Interviewer: The target is a PilZ domain-containing protein from Leptospira, possibly a single domain of it.
Its sequence: MSGSPDKQPRSHRYHPGVYADYIIQIEFGLITLHAKIGNISETGICLILNGEDLNMTESVYGSVIEKKSGKRIEFEGDIIWVGEETIDDKIRFVYGLKFREPLILTESLVLINLSLQDP
The 64-residue minibinder we start from: GRVPLTAEEVQEYLEENFGATLKNPADHEFELEIVPDPDGDPDTYAAKLYVDGEPRYIFRYPLQ

Predicted complex (target, then binder):
């Protein structure tokens, strides 16, 4: 048996397509980026970016935005880990962010998360 | 070298290459510098954005 375990049970399965009705807007001083949701809970979010390096700041402000309604949930948090994952046959930077205050998720986000737990 | 850019040019460059947007770009002076990525493979590059003379942001091109 060689090599380390490369599957973490809960940290490396990303289903960005189930969150297609949402976009994430991230703000660092003068810069605004858009990201996809890797996963989201009341305490944190995993962000999927197109290769932007977020190491330039510790604090992250952003919003979870529902595209159809424009409804948004603002958040502030800290990057607690960074990694690389293969998503749709491309290597992407993924960022784990812990919210400073718990978020109240929309009903649709709660339902999406419940659907992911069943399989 | 460092290349001075107008706010509009920087905005267009960042949006096209990195999906990034500047807030209030008219309030600042910008310079862009394309540098080799010292931690990347050969022929990989990063863009350094200077705001009002200070290096503030580094954007890496996507991994292949």
């Amino acid at each position: 048996m060689s090599g380390s375990p490369d599957k973490q049970p809960r940290s490396h399965r990303y289903h960005p397509g189930v969150y297609a009705d949402y976009i994430i807007q991230i703000e660092f001083g003068l810069i605004t980026l858009h990201a996809k949701i890797g996963n989201i809970s009341e305490t944190g979010i995993c962000l999927i970016l197109n290769g932007e390096d977020l190491n330039m700041t510790e604090s992250v402000y952003g919003s979870v935005i529902e595209k159809k309604s424009g409804k948004r949930i603002e958040f502030e948090g800290d990057i607690i880990w960074v990694g690389e994952e293969t998503i749709d046959d491309k290597i992407r930077f993924v960022y784990g962010l812990k919210f400073r205050e718990p978020l109240i998720l929309t009903e649709s986000l709660v339902l999406i998360n419940l659907s992911l737990q069943d399989p | 070298g460092r290349v001075p850019l107008t706010a509009e040019e920087v905005q267009e460059y960042l949006e096209e290459n990195f999906g990034a947007t500047l807030k209030n770009p008219a309030d600042h002076e910008f310079e862009l510098e394309i540098v080799p990525d010292p931690d990347g493979d050969p022929d990989t590059y990063a863009a350094k954005l200077y705001v009002d003379g200070e290096p503030r942001y580094i954007f890496r091109y996507p991994l292949q």
The structures and the effects on binding here are computed estimates, and no experiment has tested them. In the first mutant, the change is Y57N. What happens?

Designer: Y57N is predicted to destabilize the complex, so the starting sequence stays the working design. Y57 sits on the binder's last strand, where its side chain hydrogen-bonds to the backbone of the target's L30 and its ring rests against the target's I31. The model of the mutant is too uncertain to show what N57 does instead. Asparagine is smaller and has no ring, so it probably covers I31 less well.

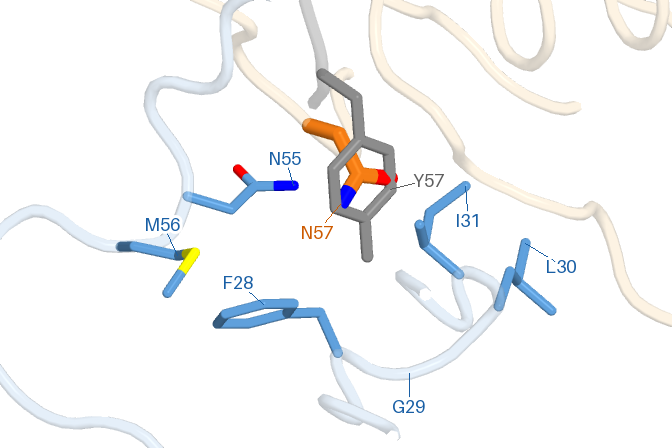
Y57N, with the old side chain in gray, the new one in orange and the target's residues in blue, among them L30 and I31. The close-ups each come from a single predicted structure, whose polar contacts are dashed; a bond that most other predictions lack is treated as absent in the text.

Interviewer: Now take F18K, at the end of the binder's first helix.

Designer: Predicted affinity is lower, and the change is dropped. F18 has no lasting contact with the target in the working design, and the lysine mutant gives no reliable placement to compare it with. The contacts therefore don't explain the drop. All we can say is that a greasy aromatic gives way to a charged chain, and the prediction disfavors it.

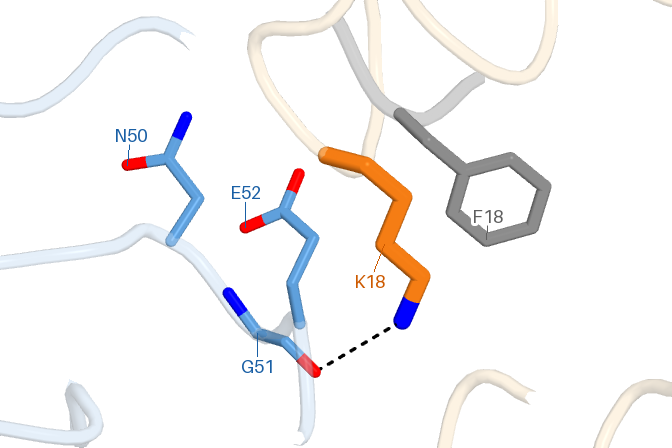
F18K, shown near the target's N50, G51 and E52.

Interviewer: And I58M, back on the last strand?

Designer: That one leaves predicted affinity about where it was, so it isn't carried forward. I58 only grazes the target's D53, and M58 only grazes D53 and its neighbor E52. Both side chains are uncharged and greasy, which may be why the swap matters so little.

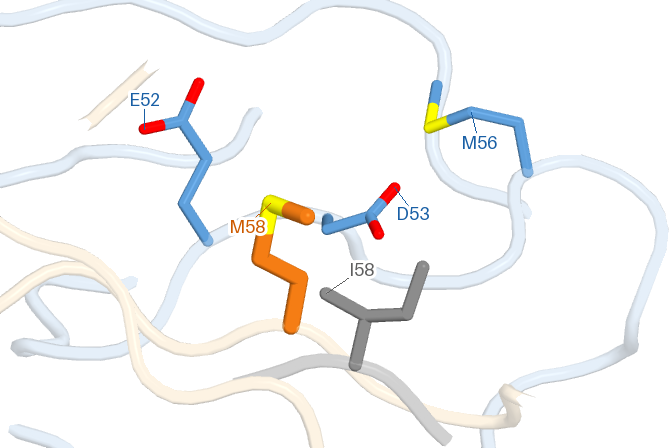
I58M, shown with the target's E52, D53 and M56.

Interviewer: The following mutant pairs two changes on that strand, Y57W and R60H.

Designer: Together they are predicted to destabilize the complex, and the working design is still the starting one. Y57 brings its hydrogen bond to L30's backbone and its contact with I31, while R60 lies only lightly against the target's G51. Neither new side chain can be placed with confidence. Tryptophan keeps an aromatic ring but loses tyrosine's hydroxyl, which may hurt at 57. Still, the pair can't tell us which change is responsible.

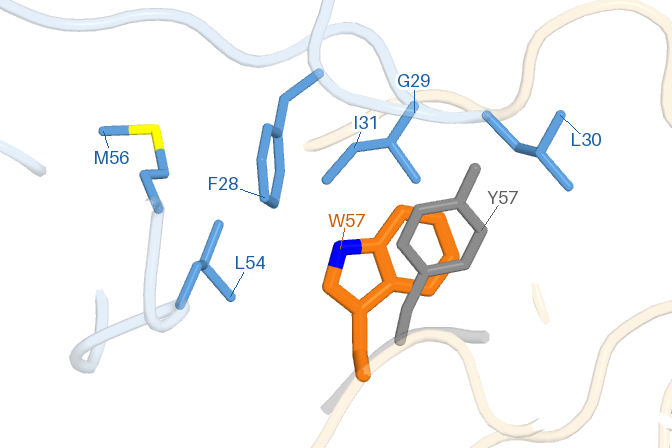
Y57W, shown with target residues including L30 and I31.

Interviewer: Another pair: G19E, in the loop after the helix, and P62R, near the end of the last strand.

Designer: Predicted affinity is higher, and both changes join the working design. G19 merely brushes the target's T32, L33 and H34; E19 forms a backbone-to-backbone hydrogen bond with H34. P62 skims the target's N50, whereas R62 lies against I91. The binder's L14, on the helix, also settles against I31. Arginine's longer chain plausibly helps it cover I91, but the two changes arrive together, so neither can claim the gain.

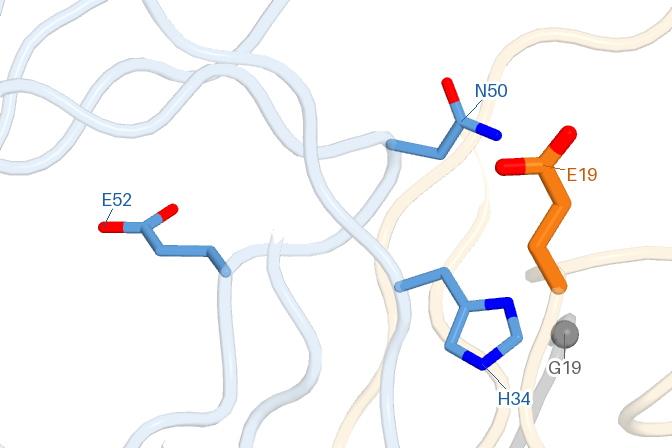
G19E, shown with the target's H34, N50 and E52.

Interviewer: On top of those, K23D, in a loop beside the first strand.

Designer: K23D is predicted to stabilize the complex, and it is kept. K23 has a salt bridge to the target's E27, a backbone pairing with L30 and some packing against L30. D23 gives up the salt bridge but keeps both contacts with L30, and its side chain adds hydrogen bonds to T32, one to the backbone and one to the side chain. Elsewhere, the binder's F59 loses its contact with I31. A short, polar acid probably suits T32 better than a long lysine does.

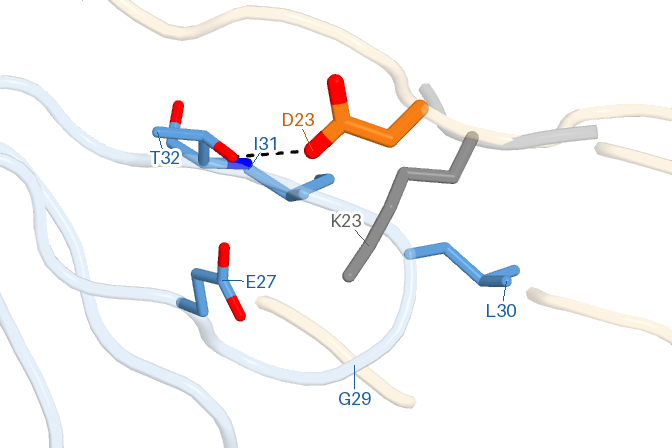
K23D, shown with target residues including E27, L30 and T32.

Interviewer: Position 58 again, this time I58F.

Designer: Predicted affinity hardly moves, so I58 stays. That is curious, because the contacts look richer. I58 only skirts the target's G51 and E52, while F58 nestles against L54 and its backbone hydrogen-bonds to D53 and L54. F18, E19 and R56 pick up contacts with G51, N50 and N55 respectively, and R60 gives up F93. The contacts don't explain why all this brings no predicted benefit.

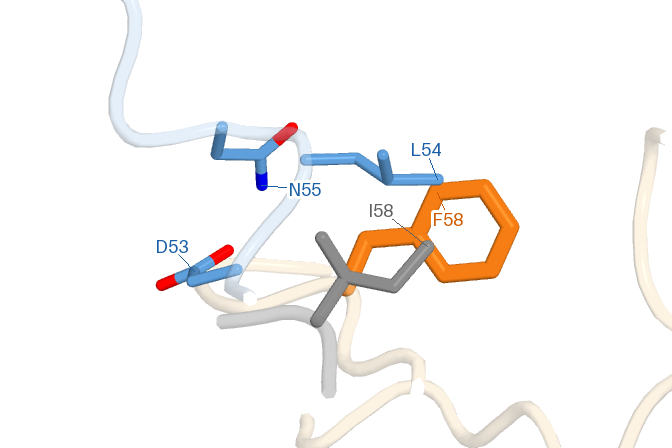
I58F, with the old binder laid onto the new pose, beside the target's D53, L54 and N55.

Interviewer: What about F30W, on the binder's second strand?

Designer: No real difference is predicted, and F30 remains. F30 just reaches the target's L30, and the larger W30 sits firmly against it. F18 also gains G51, and F59 gains I31. In exchange, L22 leaves L30 and D23 loses both side-chain hydrogen bonds to T32. The extra greasy surface may simply be offset by the lost polar contacts.

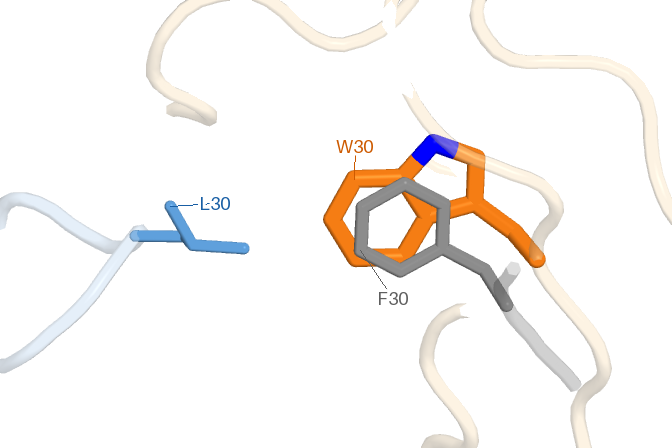
F30W, shown with the target's L30.

Interviewer: Position 19 returns with E19D.

Designer: Predicted affinity is higher, and D19 replaces E19 in the working design. The backbone hydrogen bond to the target's H34 is the same before and after. What appears is elsewhere: F18 now rests on G51, and the backbones of P55 and R56 hydrogen-bond to N55. Aspartate keeps the negative charge on a shorter chain, which may fit this loop better, though the contacts at 19 don't show how.

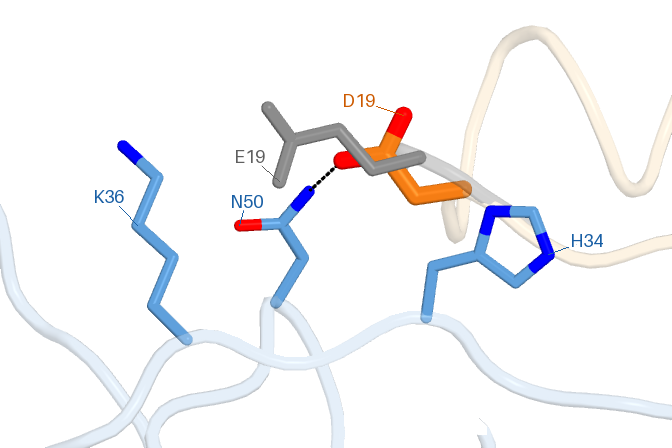
E19D, shown with the target's H34, K36 and N50.

Interviewer: Two changes at once: A20Q on the first strand and R60M on the last.

Designer: The pair is predicted to destabilize the complex severely, and neither change is kept. A20 packs against the target's L33. R60 is now deeply engaged, with salt bridges to E52 and E84, a backbone pairing with E52, and contact with L54 and F93. The mutant's model is too unsure to read. Methionine has no charge to offer those two acids, a likely part of the loss, but A20Q may contribute too.

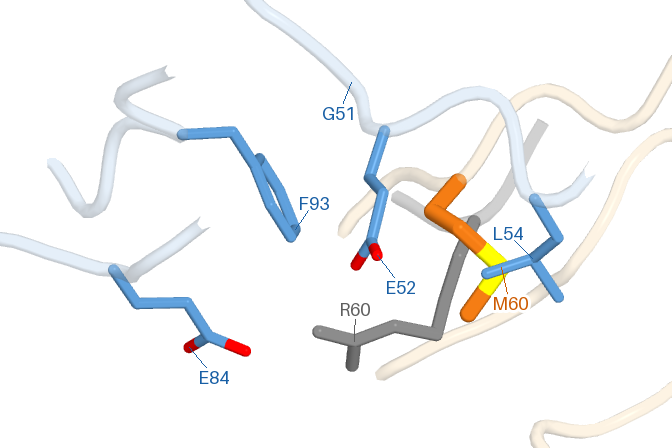
R60M, laid onto the earlier design's pose, with target residues including E52 and E84.

Interviewer: Then R60N, by itself.

Designer: Predicted affinity is far lower, and here position 60 is the only one changed. N60 pairs through its backbone with the target's G51 instead of E52, hydrogen-bonds to D53 and still touches F93. Both salt bridges and the contact with L54 are gone, as are F18's contact with G51 and the backbone bonds from P55 and R56 to N55. Asparagine is short and uncharged, so it probably can't make up for arginine's hold on the two acids.

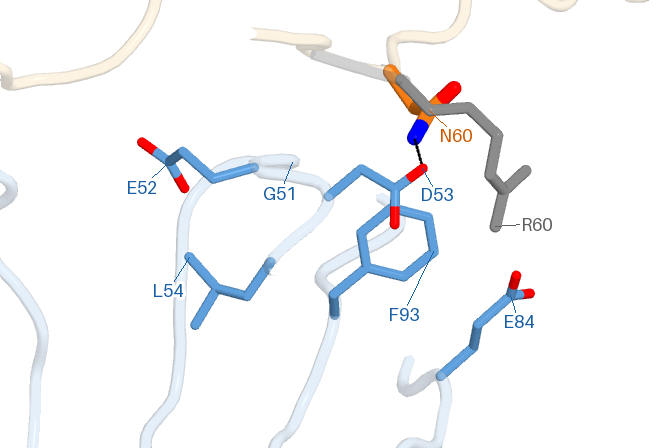
R60N, shown with target residues including E52, D53 and E84.

Interviewer: V51I, on the third strand, adds a single carbon.

Designer: It is predicted to destabilize the complex, so V51 stays. Both side chains pack against the target's L30, so nothing at the position itself explains the result. The losses are elsewhere: I58's backbone hydrogen bond to D53, and Q64's hydrogen bond and packing at I91. How the added carbon would cause them isn't clear.

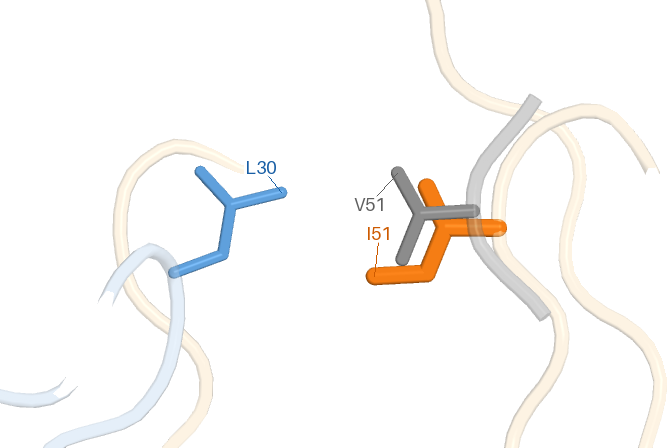
V51I, shown with the target's L30.

Interviewer: On the same strand, A46L.

Designer: Predicted affinity is higher, and L46 enters the working design. A46 makes no steady contact with the target, and L46 comes only lightly up to L54. A larger greasy side chain may favor that neighborhood, but so slight a contact is thin evidence for the gain.

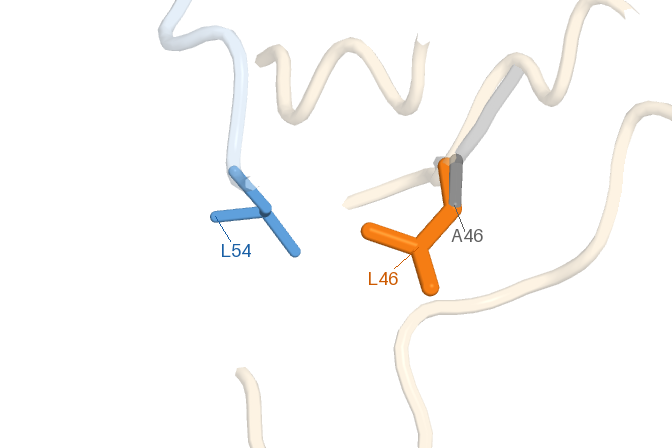
A46L, shown with the target's L54.

Interviewer: Now I58N together with R60F.

Designer: This mutant is predicted to be far less stable, and both changes are dropped. I58 packs on L54 and bonds through its backbone to D53 and L54; N58 shifts to D53 and M56. F60 swaps R60's salt bridges with E52 and E84 for contact with D53 and F93, and its backbone pairs with G51. F59 gains E52, but F18, D19 and P55 lose G51, N50 and N55. Phenylalanine carries no charge for the acids, a plausible cause, though I58N could share the blame.

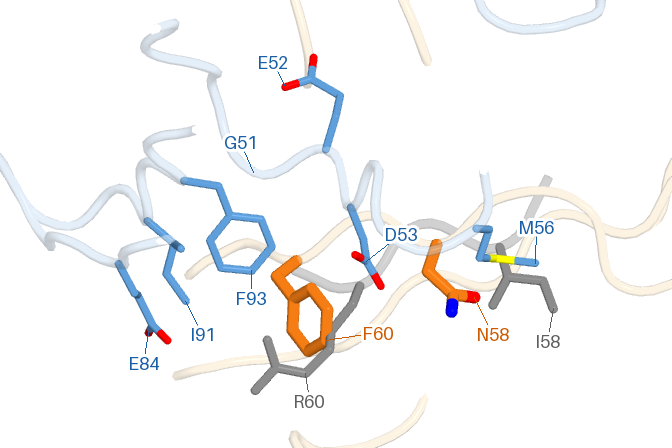
R60F and I58N, shown with target residues including E52, D53 and E84.

Interviewer: And R60Y alone?

Designer: Predicted affinity again falls steeply. Y60 pairs with the target's G51 and lies against D53 and F93, much as F60 does, and the salt bridges to E52 and E84 disappear. D19 moves from N50 to H34, I58 pairs with D53, and F18 and P55 lose G51 and N55. Tyrosine's hydroxyl is polar but uncharged, so it is probably a poor substitute for arginine beside two acids.

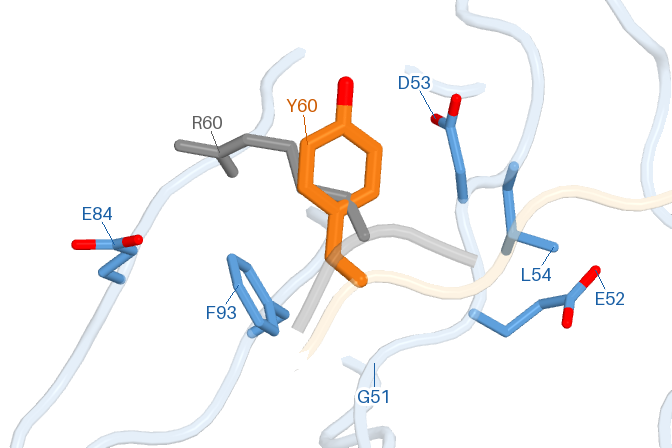
R60Y, shown with target residues including E52, E84 and F93.

Interviewer: Q64F changes the binder's final residue.

Designer: It is predicted to destabilize the complex, and Q64 is kept. Q64 lies along the target's K90 and I91, and its side chain hydrogen-bonds to I91's backbone. F64 only brushes I91. Phenylalanine's side chain can't form that hydrogen bond, which probably accounts for some of the loss.

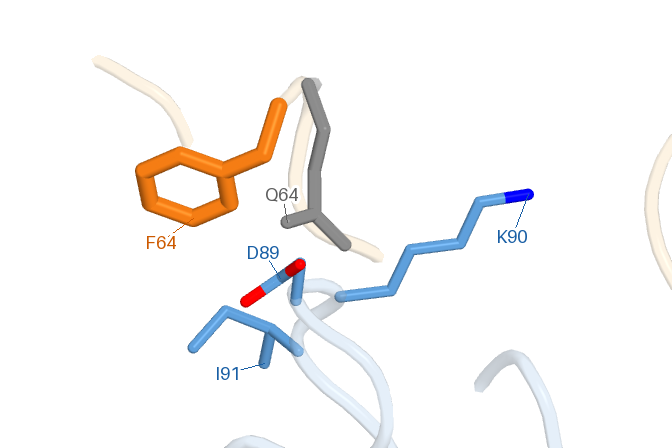
Q64F, shown with the target's D89, K90 and I91.

Interviewer: Where does that leave the working design?

Designer: It carries four changes, G19D, K23D, A46L and P62R, and its predicted affinity is far higher than the starting sequence's.
The final sequence: GRVPLTAEEVQEYLEENFDATLDNPADHEFELEIVPDPDGDPDTYLAKLYVDGEPRYIFRYRLQ

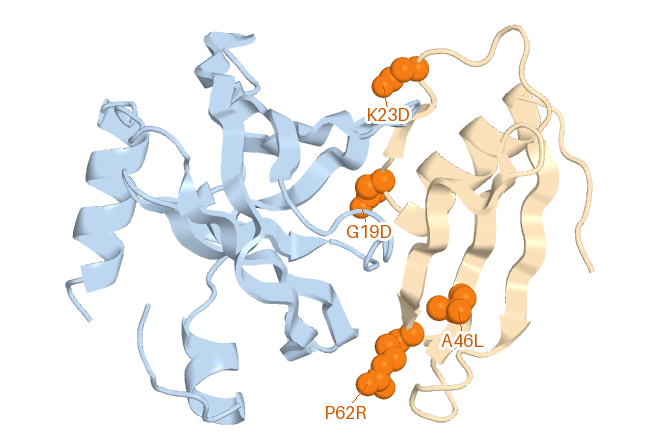
The whole final complex, with the target in pale blue, the binder in pale orange and the side chains that differ from the start as orange spheres.

Interviewer: So what does this target want from a binder?

Designer: Above all, the predictions favor arginine at 60, facing the target's acids E52 and E84. Asparagine and tyrosine each cost a great deal there on their own, and the mutants with methionine or phenylalanine fare as badly, though each carries a second change. R62 also reaches E84 in the final model, alongside I91 and F93, but its benefit was never separated from that of the change at 19.

Around the target's L30 and I31, the predictions favor tyrosine at 57, which offers both a ring and a hydroxyl, and valine rather than isoleucine at 51. At 23, aspartate is favored over lysine for its bonds to T32. At 19, aspartate is favored over glutamate, and at 64, a polar glutamine over phenylalanine. Leucine at 46 helps for reasons the contacts barely show.

Some positions are more forgiving: 58 accepts isoleucine, methionine or phenylalanine about equally, and tryptophan at 30 brings nothing extra. What the predictions advise against is an uncharged side chain at 60, lysine at 18 and, more tentatively, a bulky polar residue at 20, which was tried only alongside a change at 60. They also caution against counting contacts: I58F gains several with no predicted benefit, while K23D gives up a salt bridge and is still predicted to bind better.